# Tuning a helical minibinder against a Persicobacter DUF4154 protein

The starting design is a minibinder of 63 residues and three helices. It lays its first two helices across a largely helical face of the target, a DUF4154 domain-containing protein from Persicobacter.

Target sequence: MKNKILFFLWAMLLSASVTMAQGNQSFAFQKLYIYTFTKYVEWPAAVSEGDFVIGVLGQTGLLIHLQKMADEKTVDGREIKIVQLDKPEQAKDCHILFLAQNLSEQLPEVEQALNEAPVLVVTEQDGLAKEGSGINFIMVDGKLKFEMNLTSIEKSQLKVKDALKRFAVEVYS

Starting binder: MSREELEEAIERAYSELFDSKDEKVREAAFALLQKYASGNRESLREQLRELRKLAKRYKERQR

Predicted complex (target, then binder):
């Protein structure tokens, strides 16, 4: 019993030490990647009216960069709307959901709330693409790259152009 | 240029290239995005130089 309490405290300390290790340029590059995902991922016609919505669940320095992008860019002529979310149930109203690292353990709740709705889930913690995240950012030798879960993306009624698959470090299918 | 100015110029250069309707342009920009780590000012200058070369090459071909 006592050893399990010490183990949980140790594991919790390790998790905190990994949080928010990214610099400002890394967030700018995450934003650039997300903008390219809008070019290489196709949403179904049923969600192609109105604003293009990018939801953010959790705490991230990416939010400011996404807002700057939304002020300057469109997606196929659509205004981009950035929304800070409070809970997983709000994810289904988005086209892209960014789940920040500090809430990575909520990925199963996000997936359940979405229930295969056409939302591209983007995460940033090692291992989450295997766990069902559509896109997962990783750092390889100081370079920002990404993994892809193609099965999850296609179950969400999304289509991915081949070029994006070629740029992924790993594609789980 | 200051580091901040270099980073903004790099970001803008990628953003413009990713707006291209030419997939070859977007793929070349994508490869550059994955080529560079966070780095010092000299590394940022090199990255910006490569982006500007790419932009010039494709503008001349699309004329």
């Amino acid at each position: 019993m006592k050893n399990k309490i010490l183990f949980f405290l140790w594991a919790m300390l390790l998790s905190a030490s990994v949080t928010m290790a990214q610099g400002n340029q890394s967030f700018a590059f995450q934003k650039l990647y997300i903008y390219t995902f809008t070019k290489y991922v196709e949403w179904p016609a049923a969600v192609s009216e109105g604003d293009f919505v990018i939801g953010v669940l959790g705490q991230t320095g990416l939010l400011i960069h996404l807002q700057k992008m939304a002020d300057e860019k469109t997606v196929d002529g659509r205004e981009i709307k950035i929304v800070q979310l409070d809970k997983p149930e709000q994810a289904k109203d988005c086209h892209i959901l960014f789940l920040a690292q500090n809430l990575s353990e909520q990925l199963p709740e996000v997936e359940q709330a979405l229930n295969e709705a056409p939302v591209l889930v983007v995460t940033e913690q090692d291992g989450l693409a295997k766990e069902g995240s559509g896109i997962n950012f990783i750092m390889v030798d100081g370079k920002l790259k990404f993994e892809m879960n193609l099965t999850s993306i296609e179950k969400s009624q999304l289509k991915v152009k081949d070029a994006l698959k070629r740029f992924a470090v790993e594609v789980y299918s | 240029m200051s580091r901040e100015e270099l980073e903004e110029a790099i970001e803008r250069a990628y953003s413009e290239l990713f707006d291209s309707k030419d997939e070859k342009v977007r793929e070349a920009a994508f490869a550059l995005l994955q080529k560079y780590a966070s780095g010092n000012r000299e590394s940022l200058r090199e990255q910006l130089r490569e982006l500007r070369k790419l932009a010039k090459r494709y503008k001349e071909r699309q004329r």

Binder helix 1 runs along target L32 and Y35, with acidic side chains reaching target K31 and K73. Helix 2 sets binder F30 and L33 into an aromatic patch that includes target F29, Y33 and F167, and the following loop meets the target near G142. All structures and binding effects described here are computed predictions, not laboratory measurements. Each trial mutates the working design, meaning the best binder so far.

## Trial 1: F18M/F30Y

Binder F18, in helix 1, rests against target L32, Y35 and T36, while F30, in helix 2, sits among target Y33, T36, Y40, F146, L164 and F167. With both replaced, the modelled interaction gets stronger, and this becomes the working design.

M18 trades target L32 for K39, which also gains a salt bridge from binder D19. Y30 touches fewer residues but hydrogen-bonds to the backbone of target F167, and binder Y14 now bonds to target T36. These polar contacts may explain the gain, though neither mutation can take the credit alone.

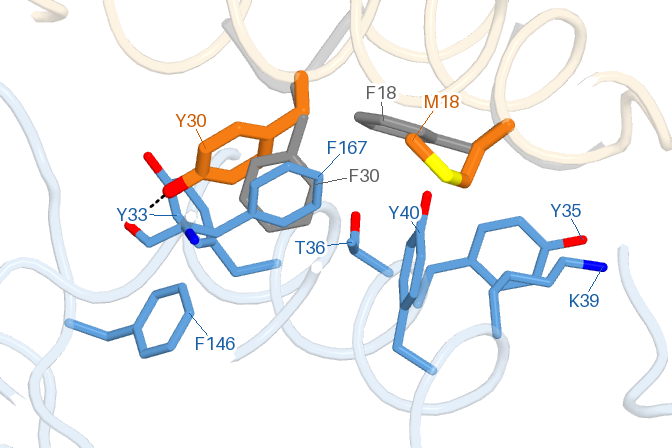
F30Y and F18M near target Y33, Y35, K39 and F167, with old side chains in gray, new ones in orange and target residues in blue. Only one of the repeated predictions is pictured each time, with dashes for its possible hydrogen bonds; a bond that most other predictions lack is treated as absent in the text.

## Trial 2: S15Y/M18L/Y30E

Binder S15 touches target Y35, M18 spans target Y35, T36 and K39, and Y30 lies against target Y33, F146 and F167. The variant is predicted to bind more weakly and is dropped.

Y15 adds contact with target L32 and K73, but L18 loses K39 and E30 keeps only F167. Putting a carboxylate among aromatic rings is a likely cost.

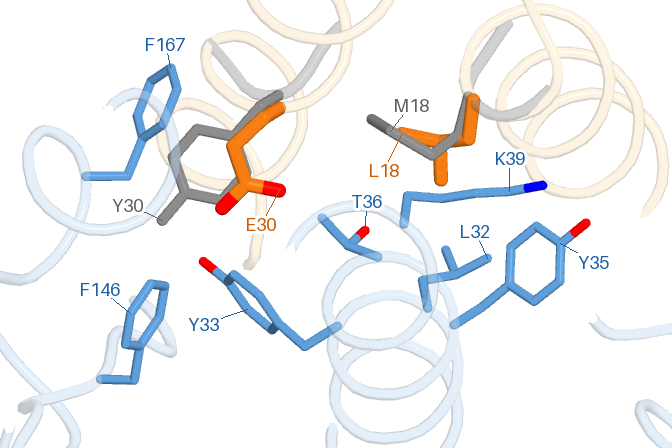
Y30E and M18L with target Y33, Y35, K39, F146 and F167.

## Trial 3: R3E/E8M/K35A

Binder R3 grazes target Q25, E8 forms a salt bridge with target K68, and K35 makes a backbone hydrogen bond with target K143. This combination comes out far behind in the prediction.

The pose shifts. E3 pairs with target K143, while M8 and A35 find no stable partner and binder D19 loses its bridge to target K39. The altered charges may favor a poorer placement.

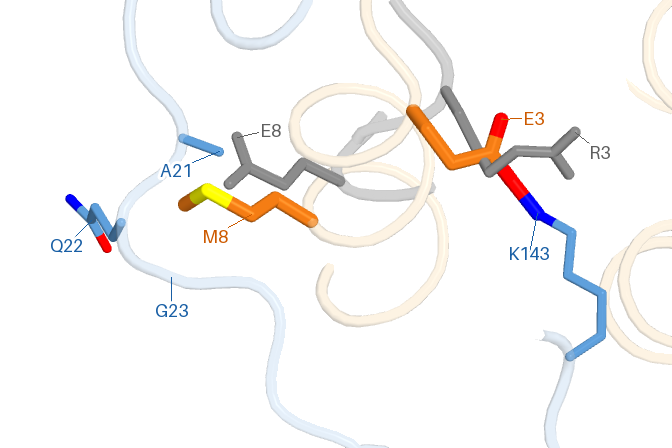
E8M and R3E with target A21, Q22, G23 and K143, the old binder overlaid on the new pose.

## Trial 4: E27T/Y30Q

In helix 2, binder E27 pairs with target R166 and leans on F167, while Y30 bonds to the backbone of that same phenylalanine. The modelled interaction gets much weaker.

T27 makes a backbone hydrogen bond with target Y40 but gives up the salt bridge. Q30 touches target T36 and F167, losing Y33, F146 and the backbone bond. As with glutamate, a polar chain probably fills this hydrophobic site poorly.

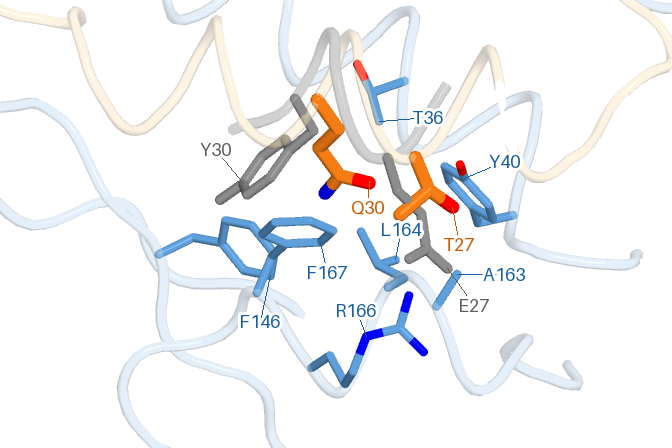
Y30Q and E27T with target T36, Y40, F146, R166 and F167.

## Trial 5: Y14F/E27A/Y36D

Binder Y14 lies against target L32 and hydrogen-bonds to T36, E27 pairs with target R166, and Y36 only brushes target K143. The result is predicted to bind far more weakly.

F14 keeps target L32 but lacks the hydroxyl for T36, A27 cannot form a salt bridge, and D36 stays marginal. Binder Y30 also loses its backbone bond to target F167. The lost polar contacts may add up, but their shares cannot be separated.

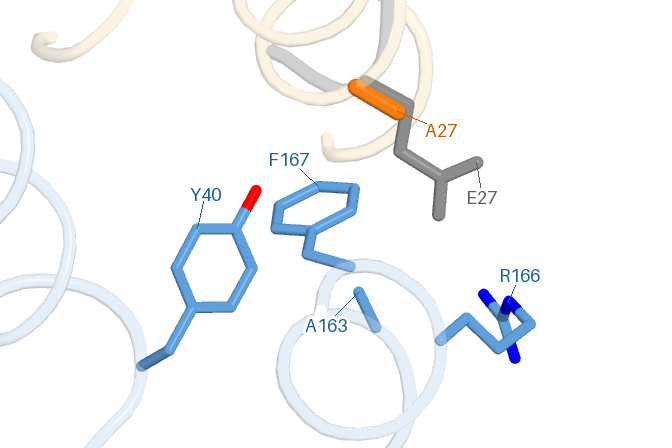
E27A with target Y40, A163, R166 and F167.

## Trial 6: R26M/Y30L/L44M

Binder R26 hydrogen-bonds to target Y40, Y30 occupies the aromatic patch, and L44, in helix 3, touches target F29. The variant comes out ahead in the prediction and becomes the working design, carrying M18 with it.

M26 lies against target K39 and Y40, L30 fits against Y33, T36 and F167, and M44 keeps only faint contact with F29. Removing a positive charge beside target K39 may help. Position 30 evidently can do without a ring or a hydrogen bond, though no single mutation is isolated.

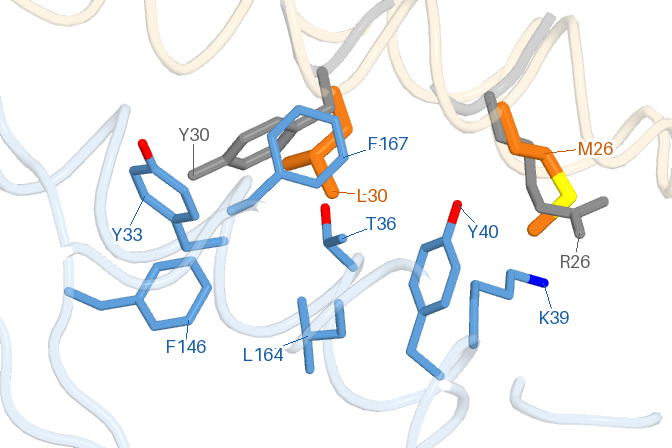
Y30L and R26M with target Y33, T36, K39, Y40 and F167.

## Trial 7: M26R/E27P/L33Y

Binder M26 covers target K39 and Y40, E27 meets target A163 and R166, and L33 nestles among target F29, L32 and Y33. Here the modelled interaction gets much weaker.

R26 brings its charge close to target K39 and K161, and P27 loses the salt bridge and may strain helix 2. The new tyrosine keeps the leucine's neighbors and bonds to the backbone of target F29, but binder L30 loses target Y33. Repulsion, strain and crowding could all contribute.

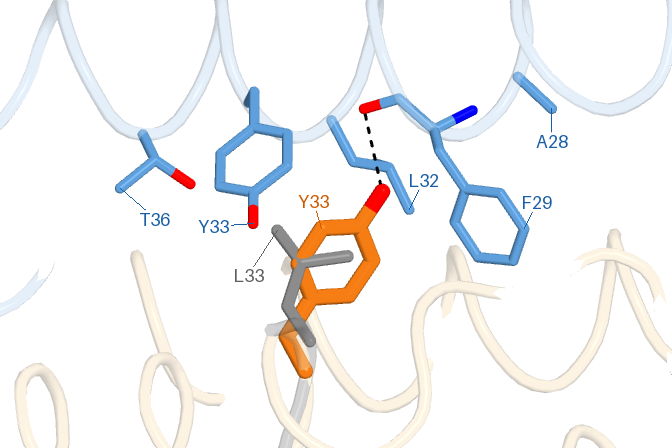
L33Y with target F29, L32, Y33 and T36.

## Trial 8: E11Y/L30Y/L33M

Binder E11, in helix 1, lies along target K31 and L32 and pairs with the lysine, although the like-charged target E72 is close. Binder L30 and L33 both touch target Y33. This design is predicted to bind more weakly.

Y11 keeps the packing without the salt bridge, Y30 regains target F146 but not its earlier backbone bond, and M33 loses target Y33. Since tyrosine at 30 served in an earlier working design, the other mutations may matter more.

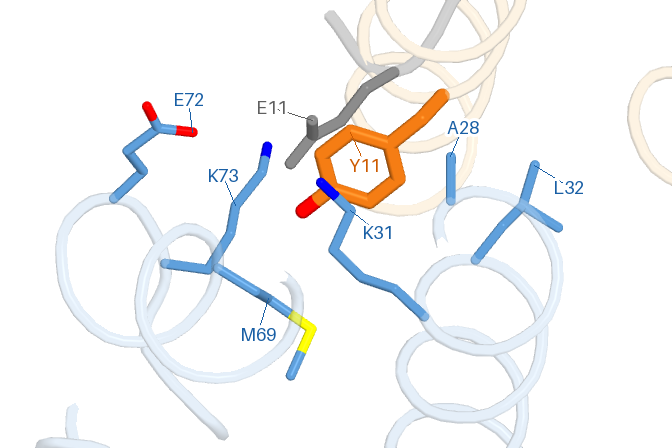
E11Y with target K31, L32, M69 and E72.

## Trial 9: E11G/E27A

Binder E11 and E27 form salt bridges with target K31 and R166, respectively. Replacing both leaves predicted binding about the same, and the working design stays.

G11 merely grazes target L32, and A27 settles against target F167. Neither bridge appears essential in this design, which also casts doubt on E27A as the main cause in trial 5.

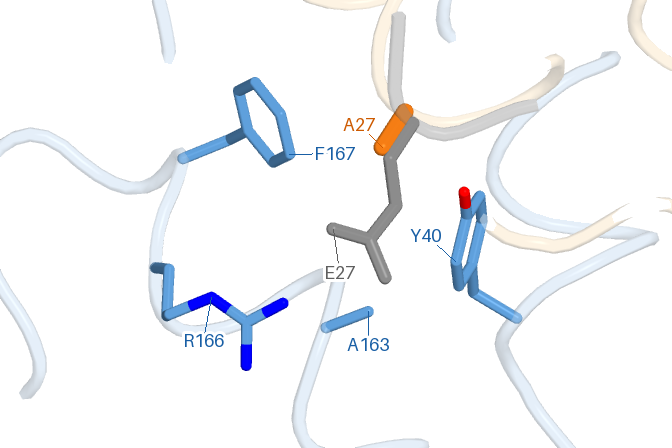
E27A with target Y40, A163, R166 and F167.

## Trial 10: A37K/S38Y

In the loop, binder A37 touches target F29 and L144 and shares a main-chain hydrogen bond with L144, while S38 skims target F29, G142 and K143. The variant comes out level in the prediction and is not kept.

K37 moves to target G142 and K143, giving up the L144 bond. Y38 reaches target Q25, S26 and F29 and bonds to the backbones of Q25 and G142. Gains and losses plausibly cancel.

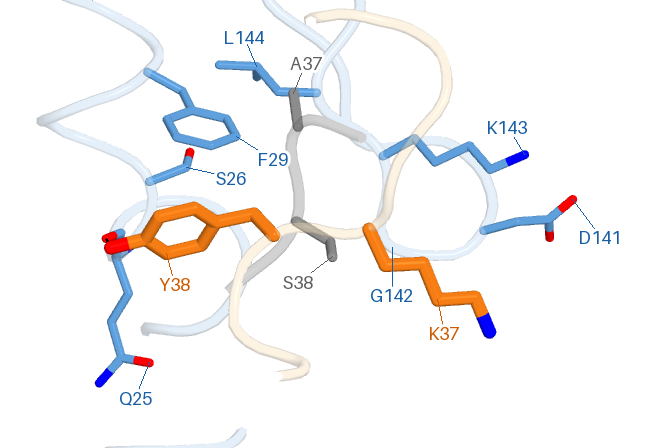
S38Y and A37K with target Q25, S26, F29, G142, K143 and L144.

## Trial 11: E4D/Q34V

Binder E4 has no lasting target contact, whereas Q34 touches target K145 and F167 and bonds to the backbone of F167. The modelled interaction is essentially unchanged, so neither mutation is adopted.

D4 also stays clear of the target. V34 lies against target Y33, K145 and F167, and its nonpolar contact may make up for the missing hydrogen bond.

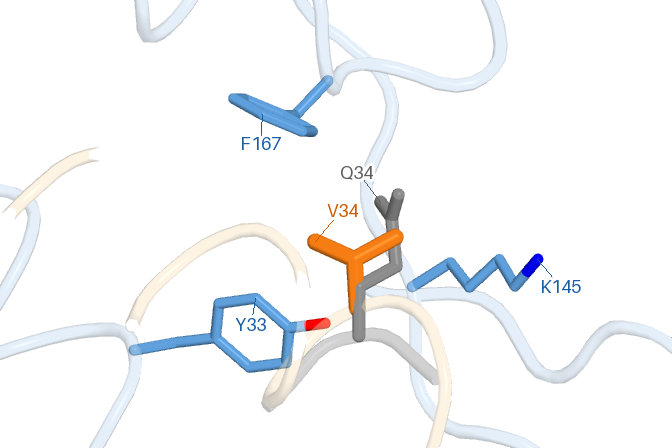
Q34V with target Y33, K145 and F167.

## Trial 12: S15Q/E27A/G39P

Binder S15 touches target Y35 and hydrogen-bonds to K73, E27 pairs with target R166, and G39, in the loop, skims target Q25 and F29. Predicted binding hardly moves, and the working design stands.

Q15 lies against target Y35 and K73, A27 makes only glancing contacts, and P39 rests on target Q25. Again the bridge to target R166 looks dispensable.

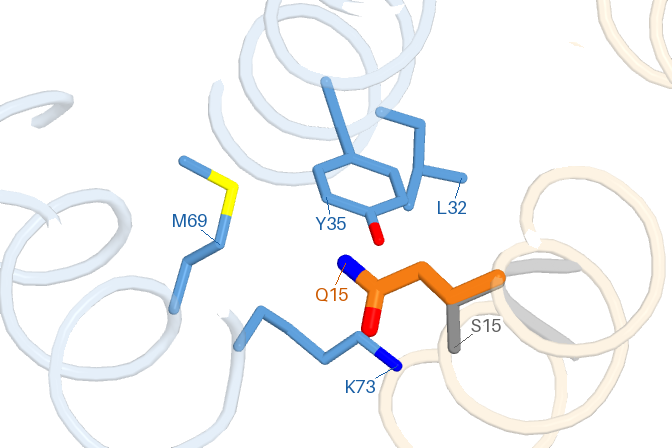
S15Q with target L32, Y35, M69 and K73.

## Trial 13: E7Q/I10M/E11L

Along helix 1, binder E7 touches target A28, I10 grazes target L32, and E11 pairs with target K31. The variant comes out far behind in the prediction.

Q7 keeps target A28, M10 reaches F29, and L11 adds M69 to K31 and L32. The contacts do not explain so large a drop, since glycine also removed the salt bridge without evident cost.

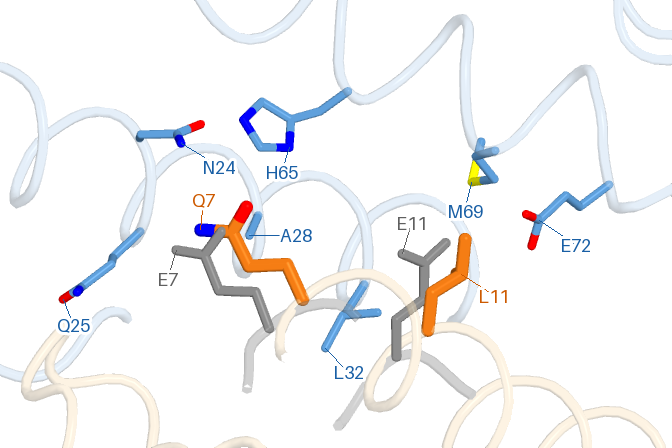
E11L and E7Q with target A28, L32, M69 and E72.

## Trial 14: M26V/Y36H/S38V

Binder M26 lies against target K39 and Y40, while Y36 and S38 make light contact around target F29. The design is predicted to bind about as tightly as before and is not carried forward.

The pose shifts. V26 keeps only target Y40, and H36 brushes G142 and K143. V38 meets target Q25, S26, F29 and M139 and forms a main-chain bond with G142, perhaps offsetting the contacts lost elsewhere.

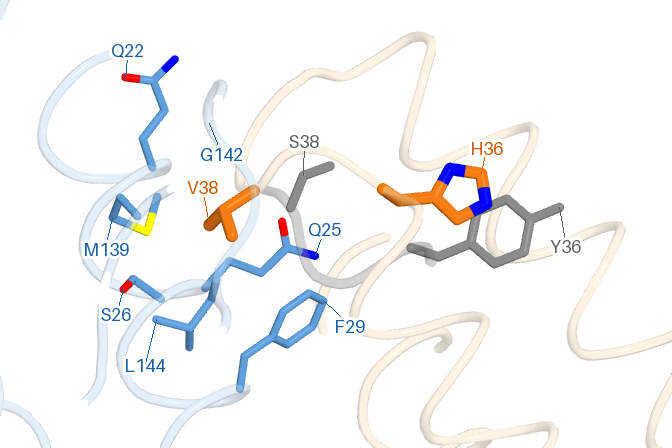
S38V and Y36H with target Q25, S26, F29, M139 and G142.

## Trial 15: R3D/E11P/A31V

Binder R3 has no stable partner, E11 lies along target K31 and L32, and A31 touches target F167. With these mutations the modelled interaction gets weaker.

D3 remains free and V31 keeps target F167, while P11 retains only L32. Proline may disturb helix 1, which would fit binder E7 losing target A28.

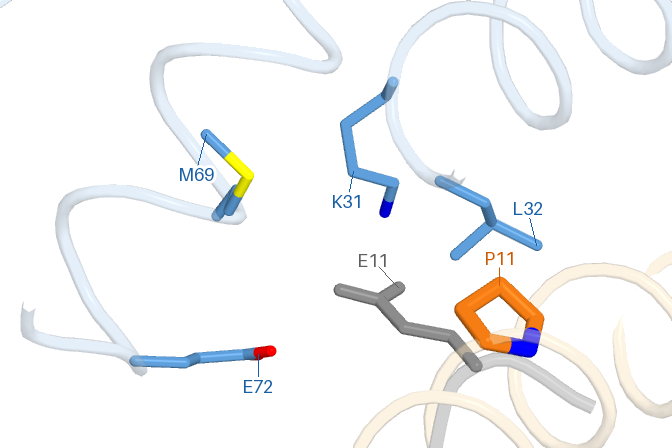
E11P with target K31, L32, M69 and E72.

## Trial 16: A31H/Q34R

Binder A31 and Q34 both contact target F167, and Q34 also reaches target K145. The prediction puts this variant level with the working design, which is retained.

H31 stays against target F167. R34 preserves the glutamine's contacts and backbone bond, despite bringing a like charge near target K145. This edge of the interface seems to have room for larger side chains.

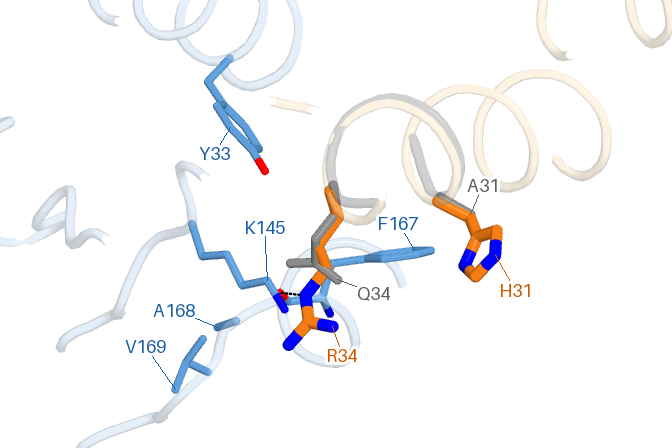
Q34R and A31H with target Y33, K145 and F167.

## Trial 17: R3Y/S15D/Q47F

Binder R3 lacks a steady contact, S15 bonds to target K73, and Q47, in helix 3, grazes target F29. The modelled interaction holds steady, and the variant is set aside.

Y3 finds no partner, D15 forms a salt bridge with target K31, and F47 reaches target F29 and L32. The contacts do not show why these additions bring no gain.

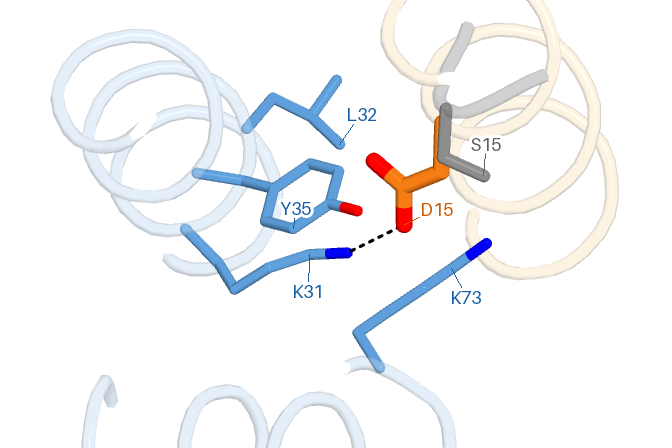
S15D with target K31, L32, Y35 and K73.

## Trial 18: E7Q/E11I/S38K

Binder E7 touches target A28, E11 pairs with target K31, and S38 skims target F29, G142 and K143. This variant is predicted to bind more weakly.

Q7 and I11 keep the packing but not the salt bridge. K38 lies against target K143, and binder A37 loses its hold on target L144. The disturbed loop may contribute, as may swapping acids for bulky neutral residues in helix 1, a feature shared with trial 13.

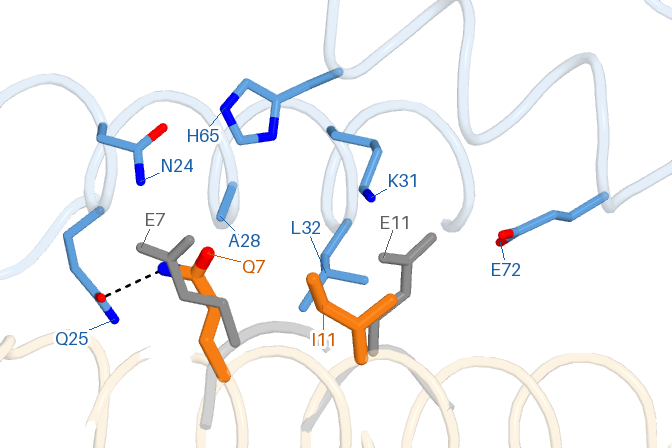
E11I and E7Q with target A28, K31, L32 and E72.

## Trial 19: R3Y/M18I/L33E

Binder R3 sits free of the target, M18 spans target Y35, T36 and K39, and L33 lies among target F29, L32 and Y33. The design comes out far behind in the prediction.

Y3 touches target Q25 and I18 loses K39. E33 keeps the leucine's neighbors, so it places a charge in a hydrophobic cluster. That is the likeliest cost, particularly as R3Y appeared in trial 17 without evident harm.

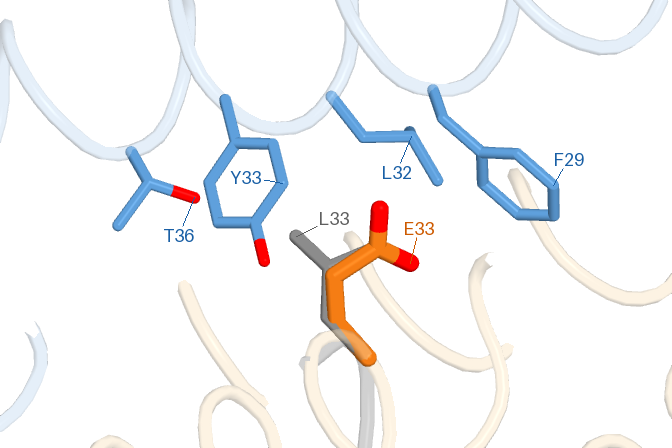
L33E with target F29, L32, Y33 and T36.

## The best design

The best design comes from trial 6 and differs from the start by F18M/R26M/F30L/L44M. It is predicted to bind far more tightly than the starting design, and its interface is modelled with confidence.

Final binder: MSREELEEAIERAYSELMDSKDEKVMEAALALLQKYASGNRESMREQLRELRKLAKRYKERQR

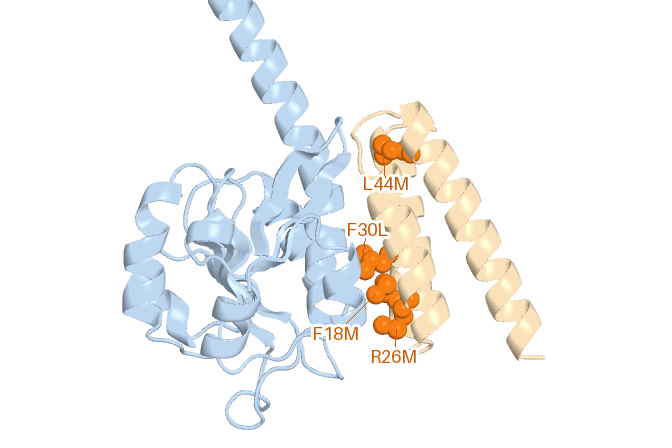
The final complex, with the target in pale blue, the binder in pale orange and side chains that differ from the start as orange spheres.

## What this target wants

The predictions favor a hydrophobic center, with binder L30 and L33 covering target F29, L32, Y33, T36 and F167. Tyrosine can also serve at 30, but variants with glutamate or glutamine there fall behind, as does every variant replacing L33. Beside this center they favor methionine at binder 18 and 26, both reaching target K39, although valine at 26 is tolerated. Because mutations came in groups, these preferences are inferences.

Around the center, the favored design has binder Y14 bonding to target T36, D19 pairing with target K39 and K73, and A37 joining the backbone of target L144. Binder 15, 31, 34 and the loop accept varied side chains, and extra contacts there bring no predicted gain. The salt bridges from binder E11 and E27 seem optional, yet variants with a bulky hydrophobic residue at 11 consistently trail. The predictions also argue against charge in the hydrophobic center, proline within the two contact helices, and probably a positive charge at binder 26 beside the target's lysines.